# A nanobody against RPB7, mutation by mutation

The nanobody covers a largely nonpolar patch of strands and adjoining loops on RPB7, a subunit of RNA polymerase II. No binder here has been made or tested: all structures and binding effects are computed.

Target sequence: MSRDIVIHPKYLGPQLNQFIQRRLLLEVEGKCDGVYGFIIAVTTIDHIGLGKITVGQGFVSYPLNFKAVVFRPFKGEVLDAVVEKVNNVGIFAQAGPLMCFISRYNIPDTIQFDPSGGQPCYKSQNEESVIKEGDAIRLRLINIRVELNEISAAATIREDYLGKL

Starting nanobody: EVQLVESGGGQVETGGSLRLSCQASGSTSSIYTMAWFRQRPGKEREFVATIIVFLGRATYGSSVKGRFTISRDNAKSTVYLQMNSLKPEDTAVYYCYAQGRRSSSWGQGTQVTVSS

Co-folded model of the target and the binder:
């Protein structure tokens, strides 16, 4: 992977390489790349190129080559996620950096939205299954949406091995 | 904010084993990966191993693959690094790293010394 890292002249000195490396981590880790998916961790900085001074600003641009551990979600993948929000249209859950939406059509018919009480949830008639904010669930990805620097997914819990953990 | 505390470092002979621990505390529910890095004397910080929490997938640096194993205790928000077949080249300060949705954190490091 490659990135140009721009450095203010005041950081030019004996710790320059350390600052460049820290700036790279801040710019790429936890971010989504439409080609590679989510960048989880930079593992190796293969090359720090020669700095190029930008005209009129005095900033220095350094080309970097690096390797990273990535996560690119795919259709059919089964993930564990944490419920972030529930409402009458479905369940919003986070599988690490990936936002997953489970529409009410992908929730078993036996589990219905209940807005009553102090916290909205999805619950069964016998109340043996309750899904609310903060709960851990197992879901299967059914569609991956890739937009500019963003990846999200639609998911289902309609199968017996899916749902609340 | 997440705080990381490493332990288990020390001195060991070539061919020996050590197990490092990293305890995470604070807002640990947002962490989706934990990793080990090391800095050998006179060298830049280098990747050792990572575990992606929500997948349970481990990835290793080429210099340690087959010798080191990363693992995690989900209930205690703790990651371990089992280091086997240690070599003098593994002498370094080992740093724990955690990446979450809102922030990343580094530990203070633990010294590992492998003698001949």
């Amino acid at each position: 992977m490659s990135r140009d890292i721009v450095i203010h002249p005041k950081y030019l000195g004996p710790q320059l390489n350390q600052f460049i490396q820290r700036r790279l981590l801040l710019e790429v880790e936890g971010k989504c790349d439409g080609v590679y998916g989510f960048i989880i961790a930079v593992t190796t900085i293969d090359h720090i190129g020669l700095g190029k001074i930008t005209v009129g600003q005095g900033f220095v641009s350094y080309p970097l080559n690096f390797k990273a551990v990535v996560f690119r979600p795919f259709k059919g993948e089964v993930l564990d996620a944490v419920v972030e929000k529930v409402n009458n249209v479905g369940i919003f859950a986070q599988a690490g950096p990936l936002m997953c939406f489970i529409s009410r059509y992908n929730i078993p018919d036996t589990i219905q939205f209940d807005p009553s009480g102090g916290q909205p949830c999805y619950k069964s008639q016998n109340e043996e299954s309750v899904i609310k904010e903060g709960d851990a669930i197992r879901l299967r990805l059914i569609n991956i949406r890739v937009e500019l620097n963003e990846i999200s997914a639609a998911a289902t819990i309609r199968e017996d091995y899916l749902g609340k953990l | 904010e997440v705080q990381l505390v490493e332990s288990g470092g020390g001195q060991v002979e070539t061919g020996g084993s050590l197990r490092l621990s990293c305890q995470a505390s604070g807002s640990t529910s947002s962490i989706y990966t934990m990793a080990w890095f090391r800095q050998r004397p006179g060298k830049e910080r280098e990747f050792v191993a990572t575990i992606i929490v929500f997948l349970g997938r481990a990835t290793y640096g080429s210099s340690v693959k087959g010798r080191f194993t990363i693992s995690r205790d989900n209930a205690k928000s703790t990651v371990y690094l089992q280091m086997n077949s240690l070599k003098p080249e593994d002498t370094a300060v080992y740093y724990c790293y955690a990446q979450g949705r809102r922030s990343s954190s580094w530990g203070q490091g633990t010294q590992v010394t492998v003698s001949s």

Both chains are numbered sequentially, without an antibody numbering scheme. Mutations are always in the binder, and each variant is built from and compared with the current lead, initially the starting nanobody.

## CDR1 and CDR2 on the nonpolar patch

Q: What happens when Tyr32Trp in CDR1 joins Phe54Ile and Leu55His in CDR2?

A: The combination is predicted to be roughly neutral and is not kept. Trp32 retains the target's Gly96 and Pro97, trading Ile40 for Gly30. Ile54 retains target Phe71 and Ala95, trading Gly96 and Pro97 for Leu79, while His55 meets Phe71 as leucine did. Binder Arg101 leaves target Gln94. Gains and losses may cancel.

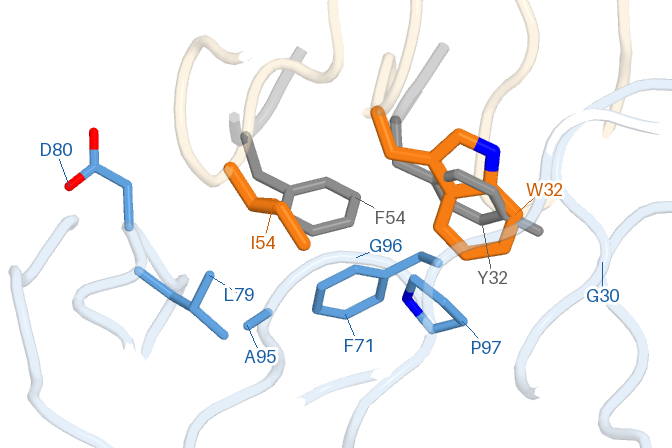
Phe54Ile and Tyr32Trp near target Phe71, Leu79, Gly96 and Pro97, with old side chains gray, new ones orange and target residues blue. Only one of the repeated predictions is pictured each time, with dashes for its possible hydrogen bonds; only those that persist from model to model count as bonds in the text.

Q: What does Tyr32Phe do alone?

A: Predicted binding is about the same, so the lead stays. Phenylalanine preserves the contacts with target Ile40, Gly96 and Pro97 and adds Gly30, suggesting that the tyrosine hydroxyl contributes little.

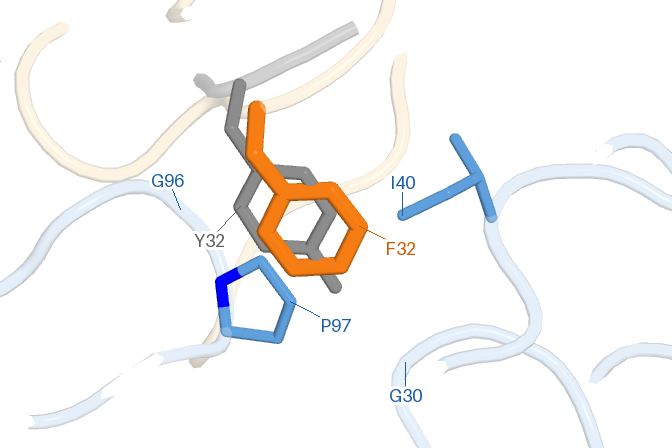
Tyr32Phe with target Gly30, Ile40, Gly96 and Pro97.

Q: How does Phe54Tyr fare?

A: It is predicted to bind far worse. Phe54 lies against target Phe71, Ala95, Gly96 and Pro97, but the tyrosine variant cannot be placed reliably. A hydroxyl at the ring's tip may lack room or a hydrogen-bond partner.

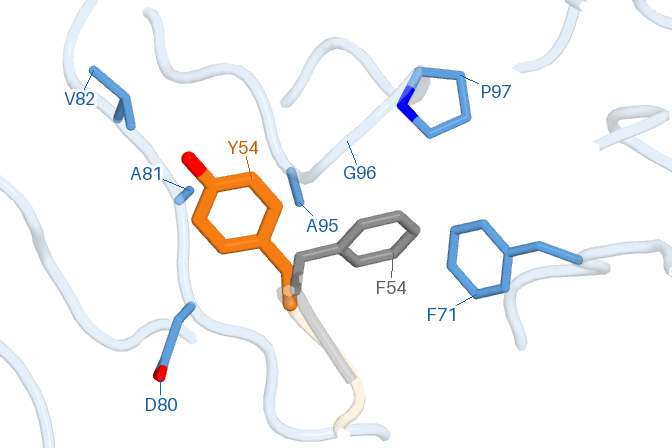
Phe54Tyr with target Phe71, Ala95, Gly96 and Pro97.

Q: What is the effect of Tyr32Arg?

A: The predicted effect is strongly negative, and the binding geometry becomes uncertain. A flexible, charged chain is probably a poor substitute for a ring against target Ile40, Gly96 and Pro97.

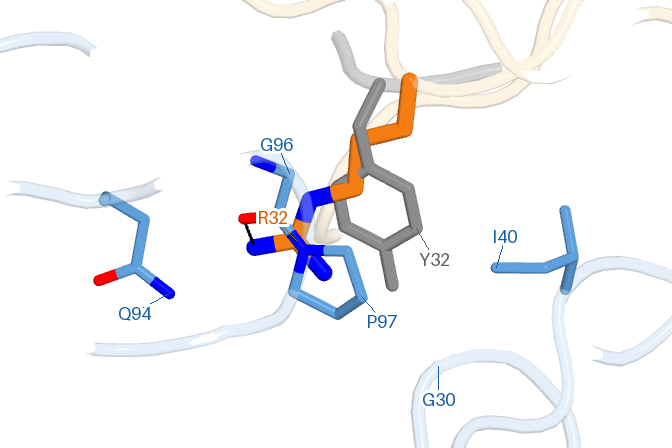
Tyr32Arg with target Ile40, Gln94, Gly96 and Pro97.

Q: What about Tyr32His, Thr33Ser and Phe54Leu together?

A: This variant comes out behind in the prediction, with no dependable model of the complex. All three side chains shrink, which could weaken packing around target Ile40, Phe71 and Pro97, but their effects cannot be separated.

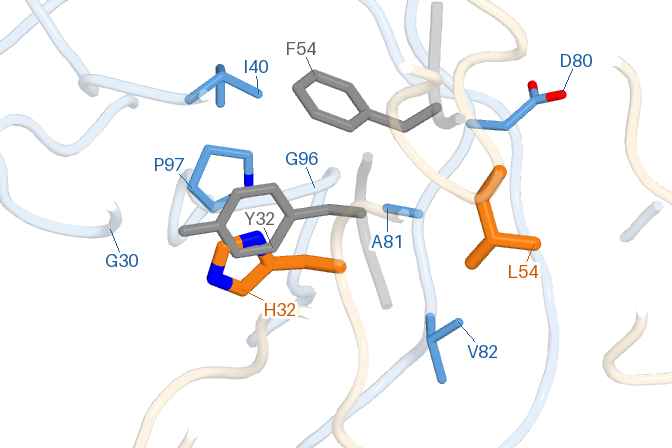
Phe54Leu and Tyr32His with target Ile40, Gly96 and Pro97.

Q: How does Thr50Lys in CDR2 compare?

A: It is predicted to diminish binding sharply. Thr50 only grazes target Val69, and the lysine variant has no trustworthy placement. A long, charged side chain may not fit against these uncharged strands.

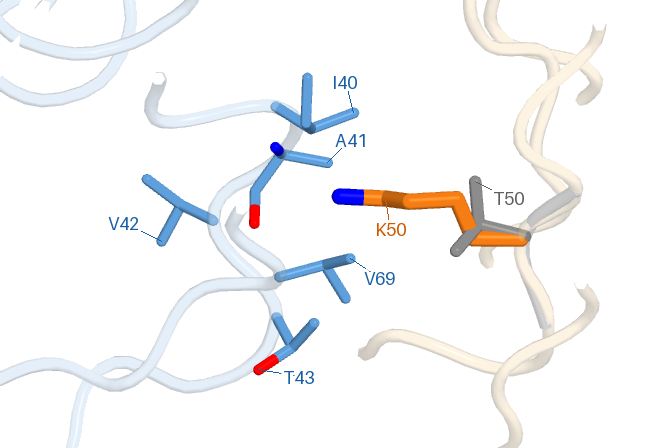
Thr50Lys, overlaid on the earlier design's pose, with target Ile40, Thr43 and Val69.

Q: What follows from Phe54Tyr, Leu55Lys and Thr59Phe?

A: The set is predicted to be highly deleterious, and its pose is unresolved. In the lead, Leu55 touches target Phe71 and Thr59 touches Val69. Phe54Tyr alone already causes a large predicted loss, so little can be learned about its companions.

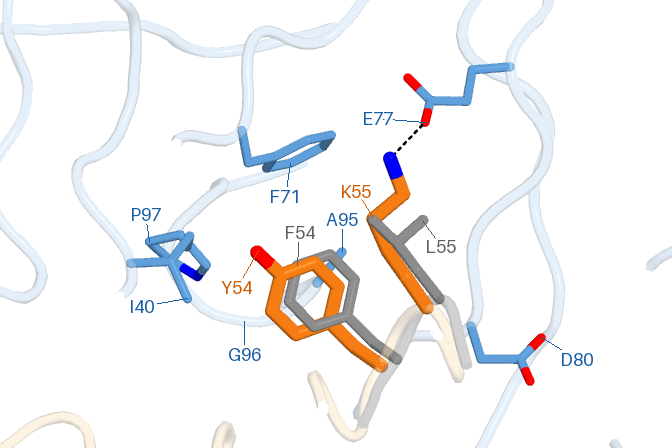
Phe54Tyr and Leu55Lys with target Phe71, Glu77 and Pro97.

## CDR3 and CDR1 around target Glu29 and Ile40

Q: What does Tyr97Arg in CDR3 change?

A: It is predicted to bind far better and becomes the current lead. Tyrosine's hydrogen bond to target Glu29 gives way to a salt bridge, and this pairing of opposite charges probably explains the gain. Binder Thr33 also reaches target Ala41, while Arg101 leaves Gln94.

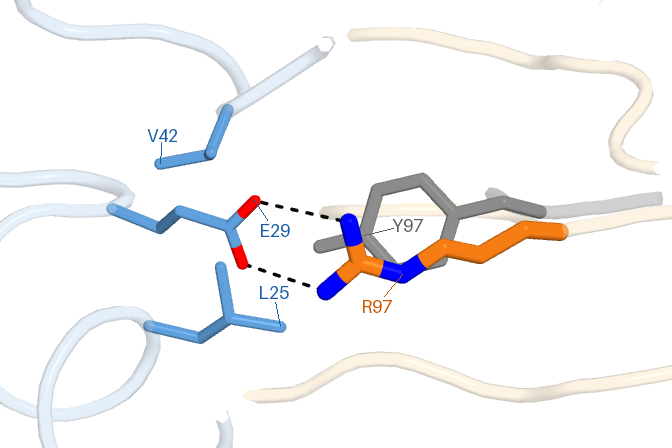
Tyr97Arg with target Leu25, Glu29 and Val42.

Q: How does Ser104Tyr, also in CDR3, fare?

A: It comes out far behind in the prediction. Serine has no stable target contact, whereas tyrosine rests against Glu29 and hydrogen-bonds to it. Binder Gln99 switches from Glu29 to the Ile40 backbone, Leu55 gains Leu79, and Thr33 loses Ala41. These contacts do not readily explain the drop.

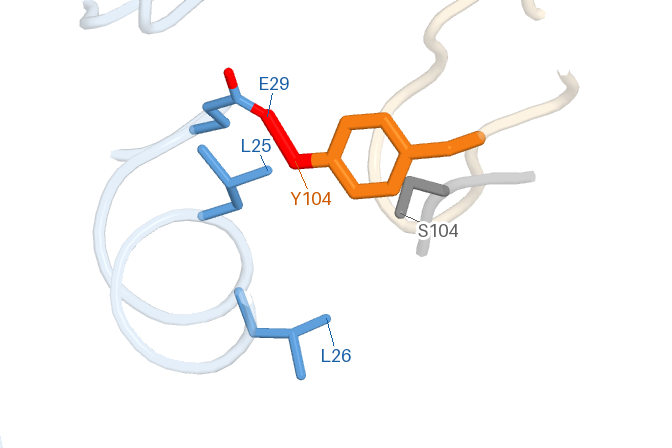
Ser104Tyr with target Leu25, Leu26 and Glu29.

Q: What happens with Thr33Val and Arg97Pro?

A: Predicted binding is much worse. Val33 keeps target Ile40 but loses Ala41, and Pro97 in the binder makes no lasting contact. CDR2 gains contacts with target Ile40, Leu79 and Asp80, yet these apparently cannot offset the lost Glu29 salt bridge, the likeliest cause.

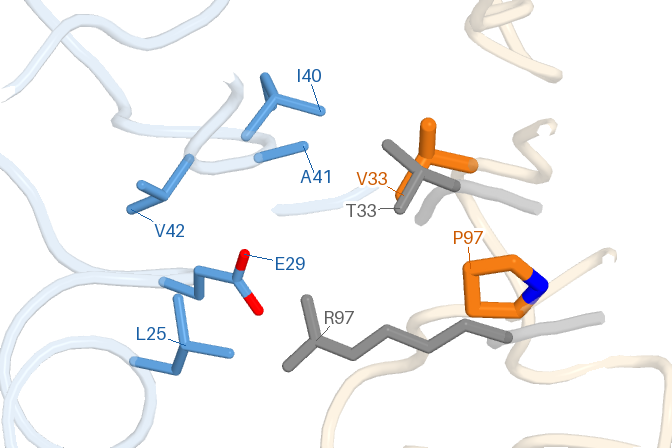
Thr33Val and Arg97Pro with target Glu29, Ile40 and Ala41.

Q: What if Leu55Ile accompanies Ser104Tyr?

A: The predicted effect is strongly negative. Ile55 adds target Leu79 to its Phe71 contact, while Tyr104 hydrogen-bonds to Glu29 and reaches Leu25. Ser104Tyr alone behaves similarly, so the isoleucine need not be responsible.

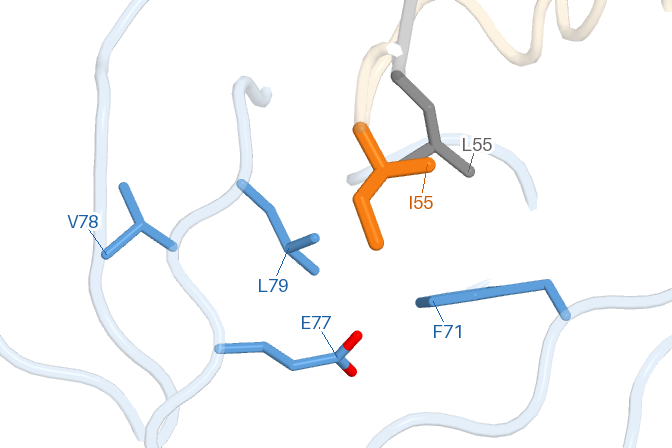
Leu55Ile with target Phe71, Glu77 and Leu79.

Q: What is the effect of Tyr32Gly?

A: It is predicted to diminish binding greatly. Removing the ring removes its contacts with target Gly96 and Pro97, and may also loosen CDR1. A new contact between binder Leu55 and target Leu79 does not appear to compensate.

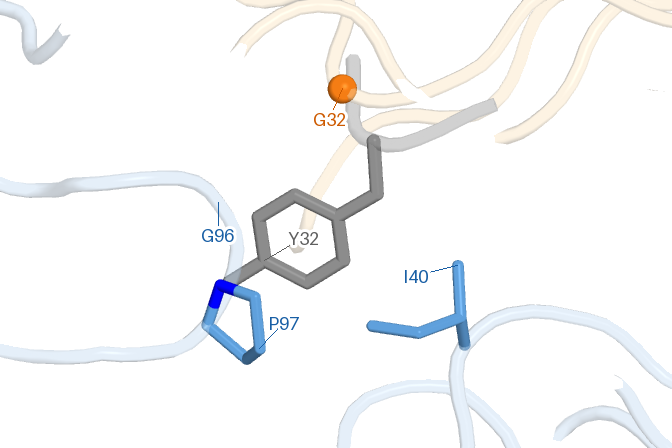
Tyr32Gly with target Ile40, Gly96 and Pro97.

## The binder loops around target Gly96 and Pro97

Q: How do Phe54Thr, Leu55Ile and Arg101Lys perform together?

A: They are predicted to boost binding, and all three enter the lead. The pose shifts, and Thr54 replaces the ring's nonpolar contacts with hydrogen bonds to the backbone of target Asp80 and Gly96. Ile55 nestles against target Phe71, Leu79 and Ala95, while position 101 remains peripheral.

Binder Val53 also forms a backbone hydrogen bond with Gly96, and Ile52 moves from Val69 to Ile40 and Phe71. A smaller residue at 54 may let CDR2 reach the target's backbone, although no mutation is isolated here.

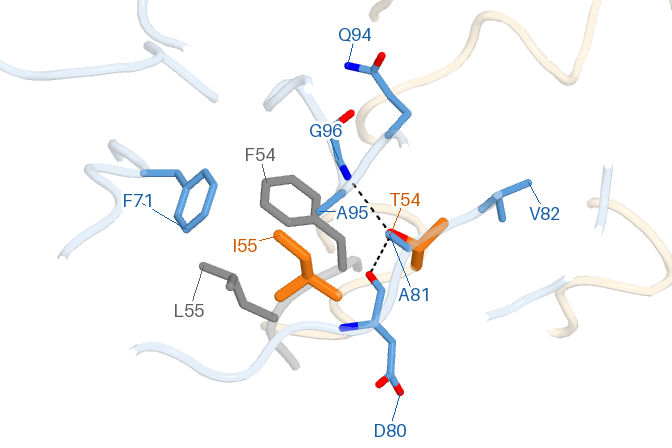
Phe54Thr and Leu55Ile with target Phe71, Asp80, Ala95 and Gly96.

Q: What about Tyr32Phe with Thr50Tyr?

A: The pair is predicted to bind far worse, and no reliable pose emerges. In the lead, Tyr32 contacts target Gln94, Gly96 and Pro97, and Thr50 contacts Val69. Since Tyr32Phe was neutral in the earlier prediction, crowding at position 50 is the likelier cause.

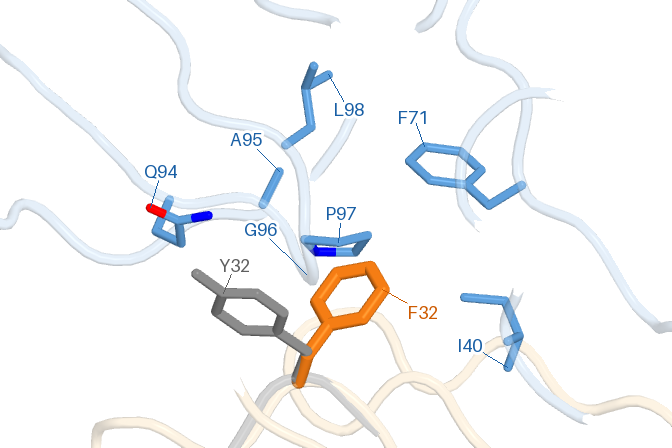
Tyr32Phe, overlaid on the earlier design's pose, with target Gln94, Gly96 and Pro97.

Q: What do Thr33Trp and Ser104Tyr do in combination?

A: They are predicted to be beneficial, and both are carried forward. Thr33 touches only target Ile40, whereas tryptophan's broad ring spreads across Gly30, Phe38, Ile39, Ile40 and Pro97. Binder Phe37 gains Ala41, while Thr50 loses Val69 and Gln99 loses Glu29.

Tyr104 now just brushes target Leu26. Its poor earlier predictions point toward Trp33 as the source of the gain, but the lead has changed since then and Thr33Trp is not tried alone.

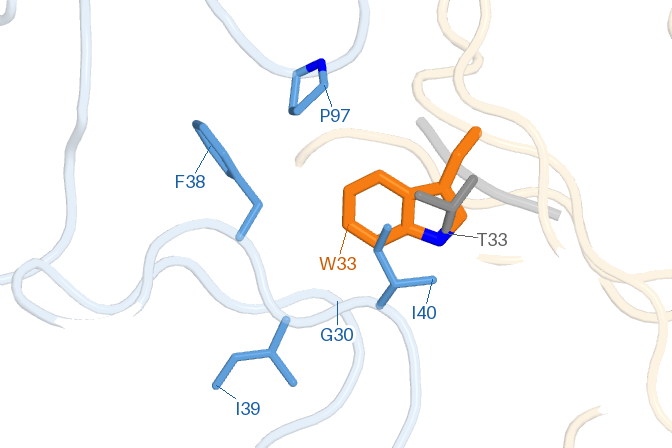
Thr33Trp with target Gly30, Phe38, Ile39, Ile40 and Pro97.

Q: How do Trp33Val and Val53Asn compare?

A: The variant comes out behind in the prediction. Val33 retains only target Ile40, and Asn53 scarcely reaches Gly96, losing the backbone hydrogen bond. Binder Phe37 and Gln99 also lose Ala41 and Gly30, respectively. Either mutation could contribute.

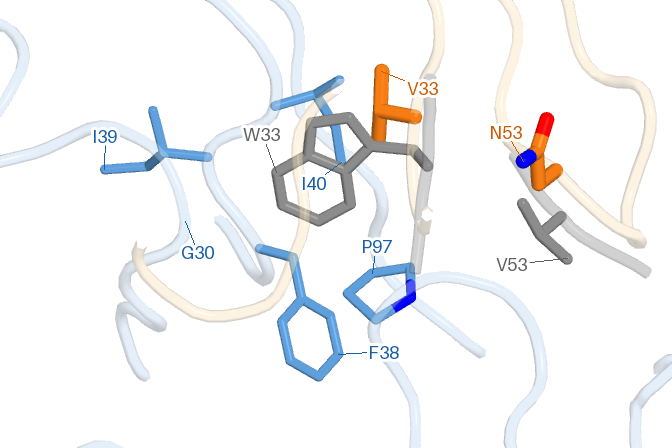
Trp33Val and Val53Asn with target Gly30, Phe38, Ile40 and Pro97.

Q: What follows from Ile52Tyr, Val53Thr and Thr54Val?

A: The predicted effect is strongly negative, with no credible placement of the binder. Valine lacks the hydroxyl that Thr54 can offer the target backbone, and tyrosine may crowd the space by target Ile40 and Phe71. The share of Val53Thr, at the backbone link to Gly96, is unknown.

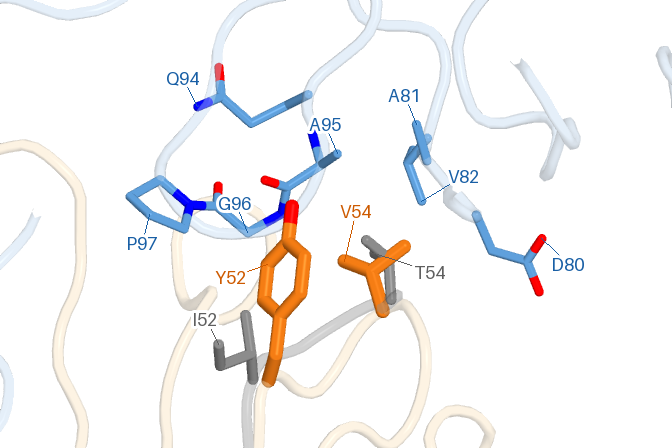
Ile52Tyr and Thr54Val, overlaid on the earlier design's pose, with target Asp80, Gly96 and Pro97.

Q: What happens with Ile52Met and Arg57Met in CDR2?

A: Together they are predicted to bind far worse. Met52 keeps target Ile40 and Phe71 and adds Pro97, but Met57 exchanges a salt bridge with Glu77 for contact with Phe71. Binder Trp33 loses Phe38, and Val53 loses its hydrogen bond to Gly96. The missing polar links plausibly outweigh the added nonpolar contact.

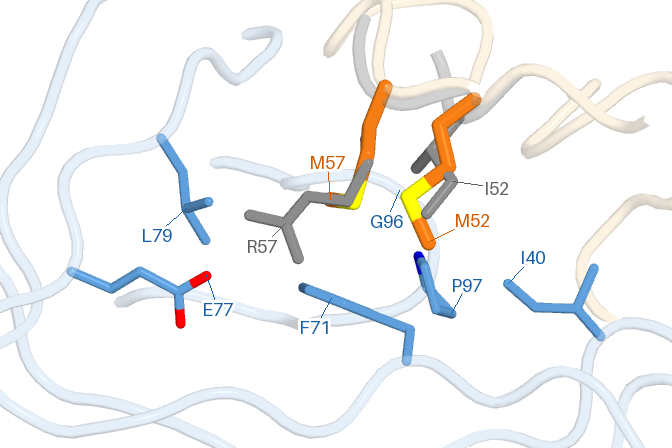
Ile52Met and Arg57Met with target Ile40, Phe71, Glu77 and Pro97.

## The whole interface

The best design carries Thr33Trp, Phe54Thr, Leu55Ile, Tyr97Arg, Arg101Lys and Ser104Tyr. It is predicted to bind far better than the starting nanobody, with a confidently modelled interface.

Final nanobody: EVQLVESGGGQVETGGSLRLSCQASGSTSSIYWMAWFRQRPGKEREFVATIIVTIGRATYGSSVKGRFTISRDNAKSTVYLQMNSLKPEDTAVYYCRAQGKRSYSWGQGTQVTVSS

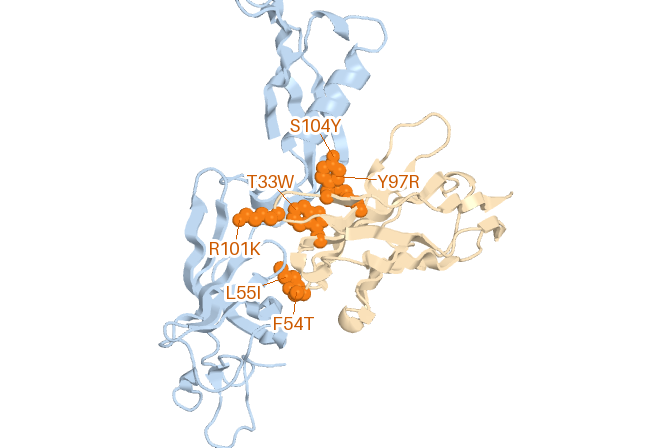
The final complex, with the target pale blue, the binder pale orange and side chains that differ from the start as orange spheres.

The predictions favor nonpolar packing supported by well-placed charges. Binder position 32 suits a tyrosine or phenylalanine against target Gly96 and Pro97, and position 33 a tryptophan across Phe38 to Ile40. Isoleucines at 52 and 55 flank target Phe71, while Val53 and Thr54 hydrogen-bond to the target backbone. Framework Phe37 and Phe47 cover target Ala41.

Among the charges, binder Arg97 opposite target Glu29 has the clearest support, because its predicted gain comes from a single mutation. Binder Arg57 pairs with target Glu77, and binder Glu44 with target Arg22, though Glu44 is never varied.

The predictions disfavor glycine or arginine at 32, long or bulky residues at 50, tyrosine at 54, and combinations that remove the salt bridges at 57 or 97. Tyr104 appears to depend on its context, and extra contacts alone do not ensure better predicted binding.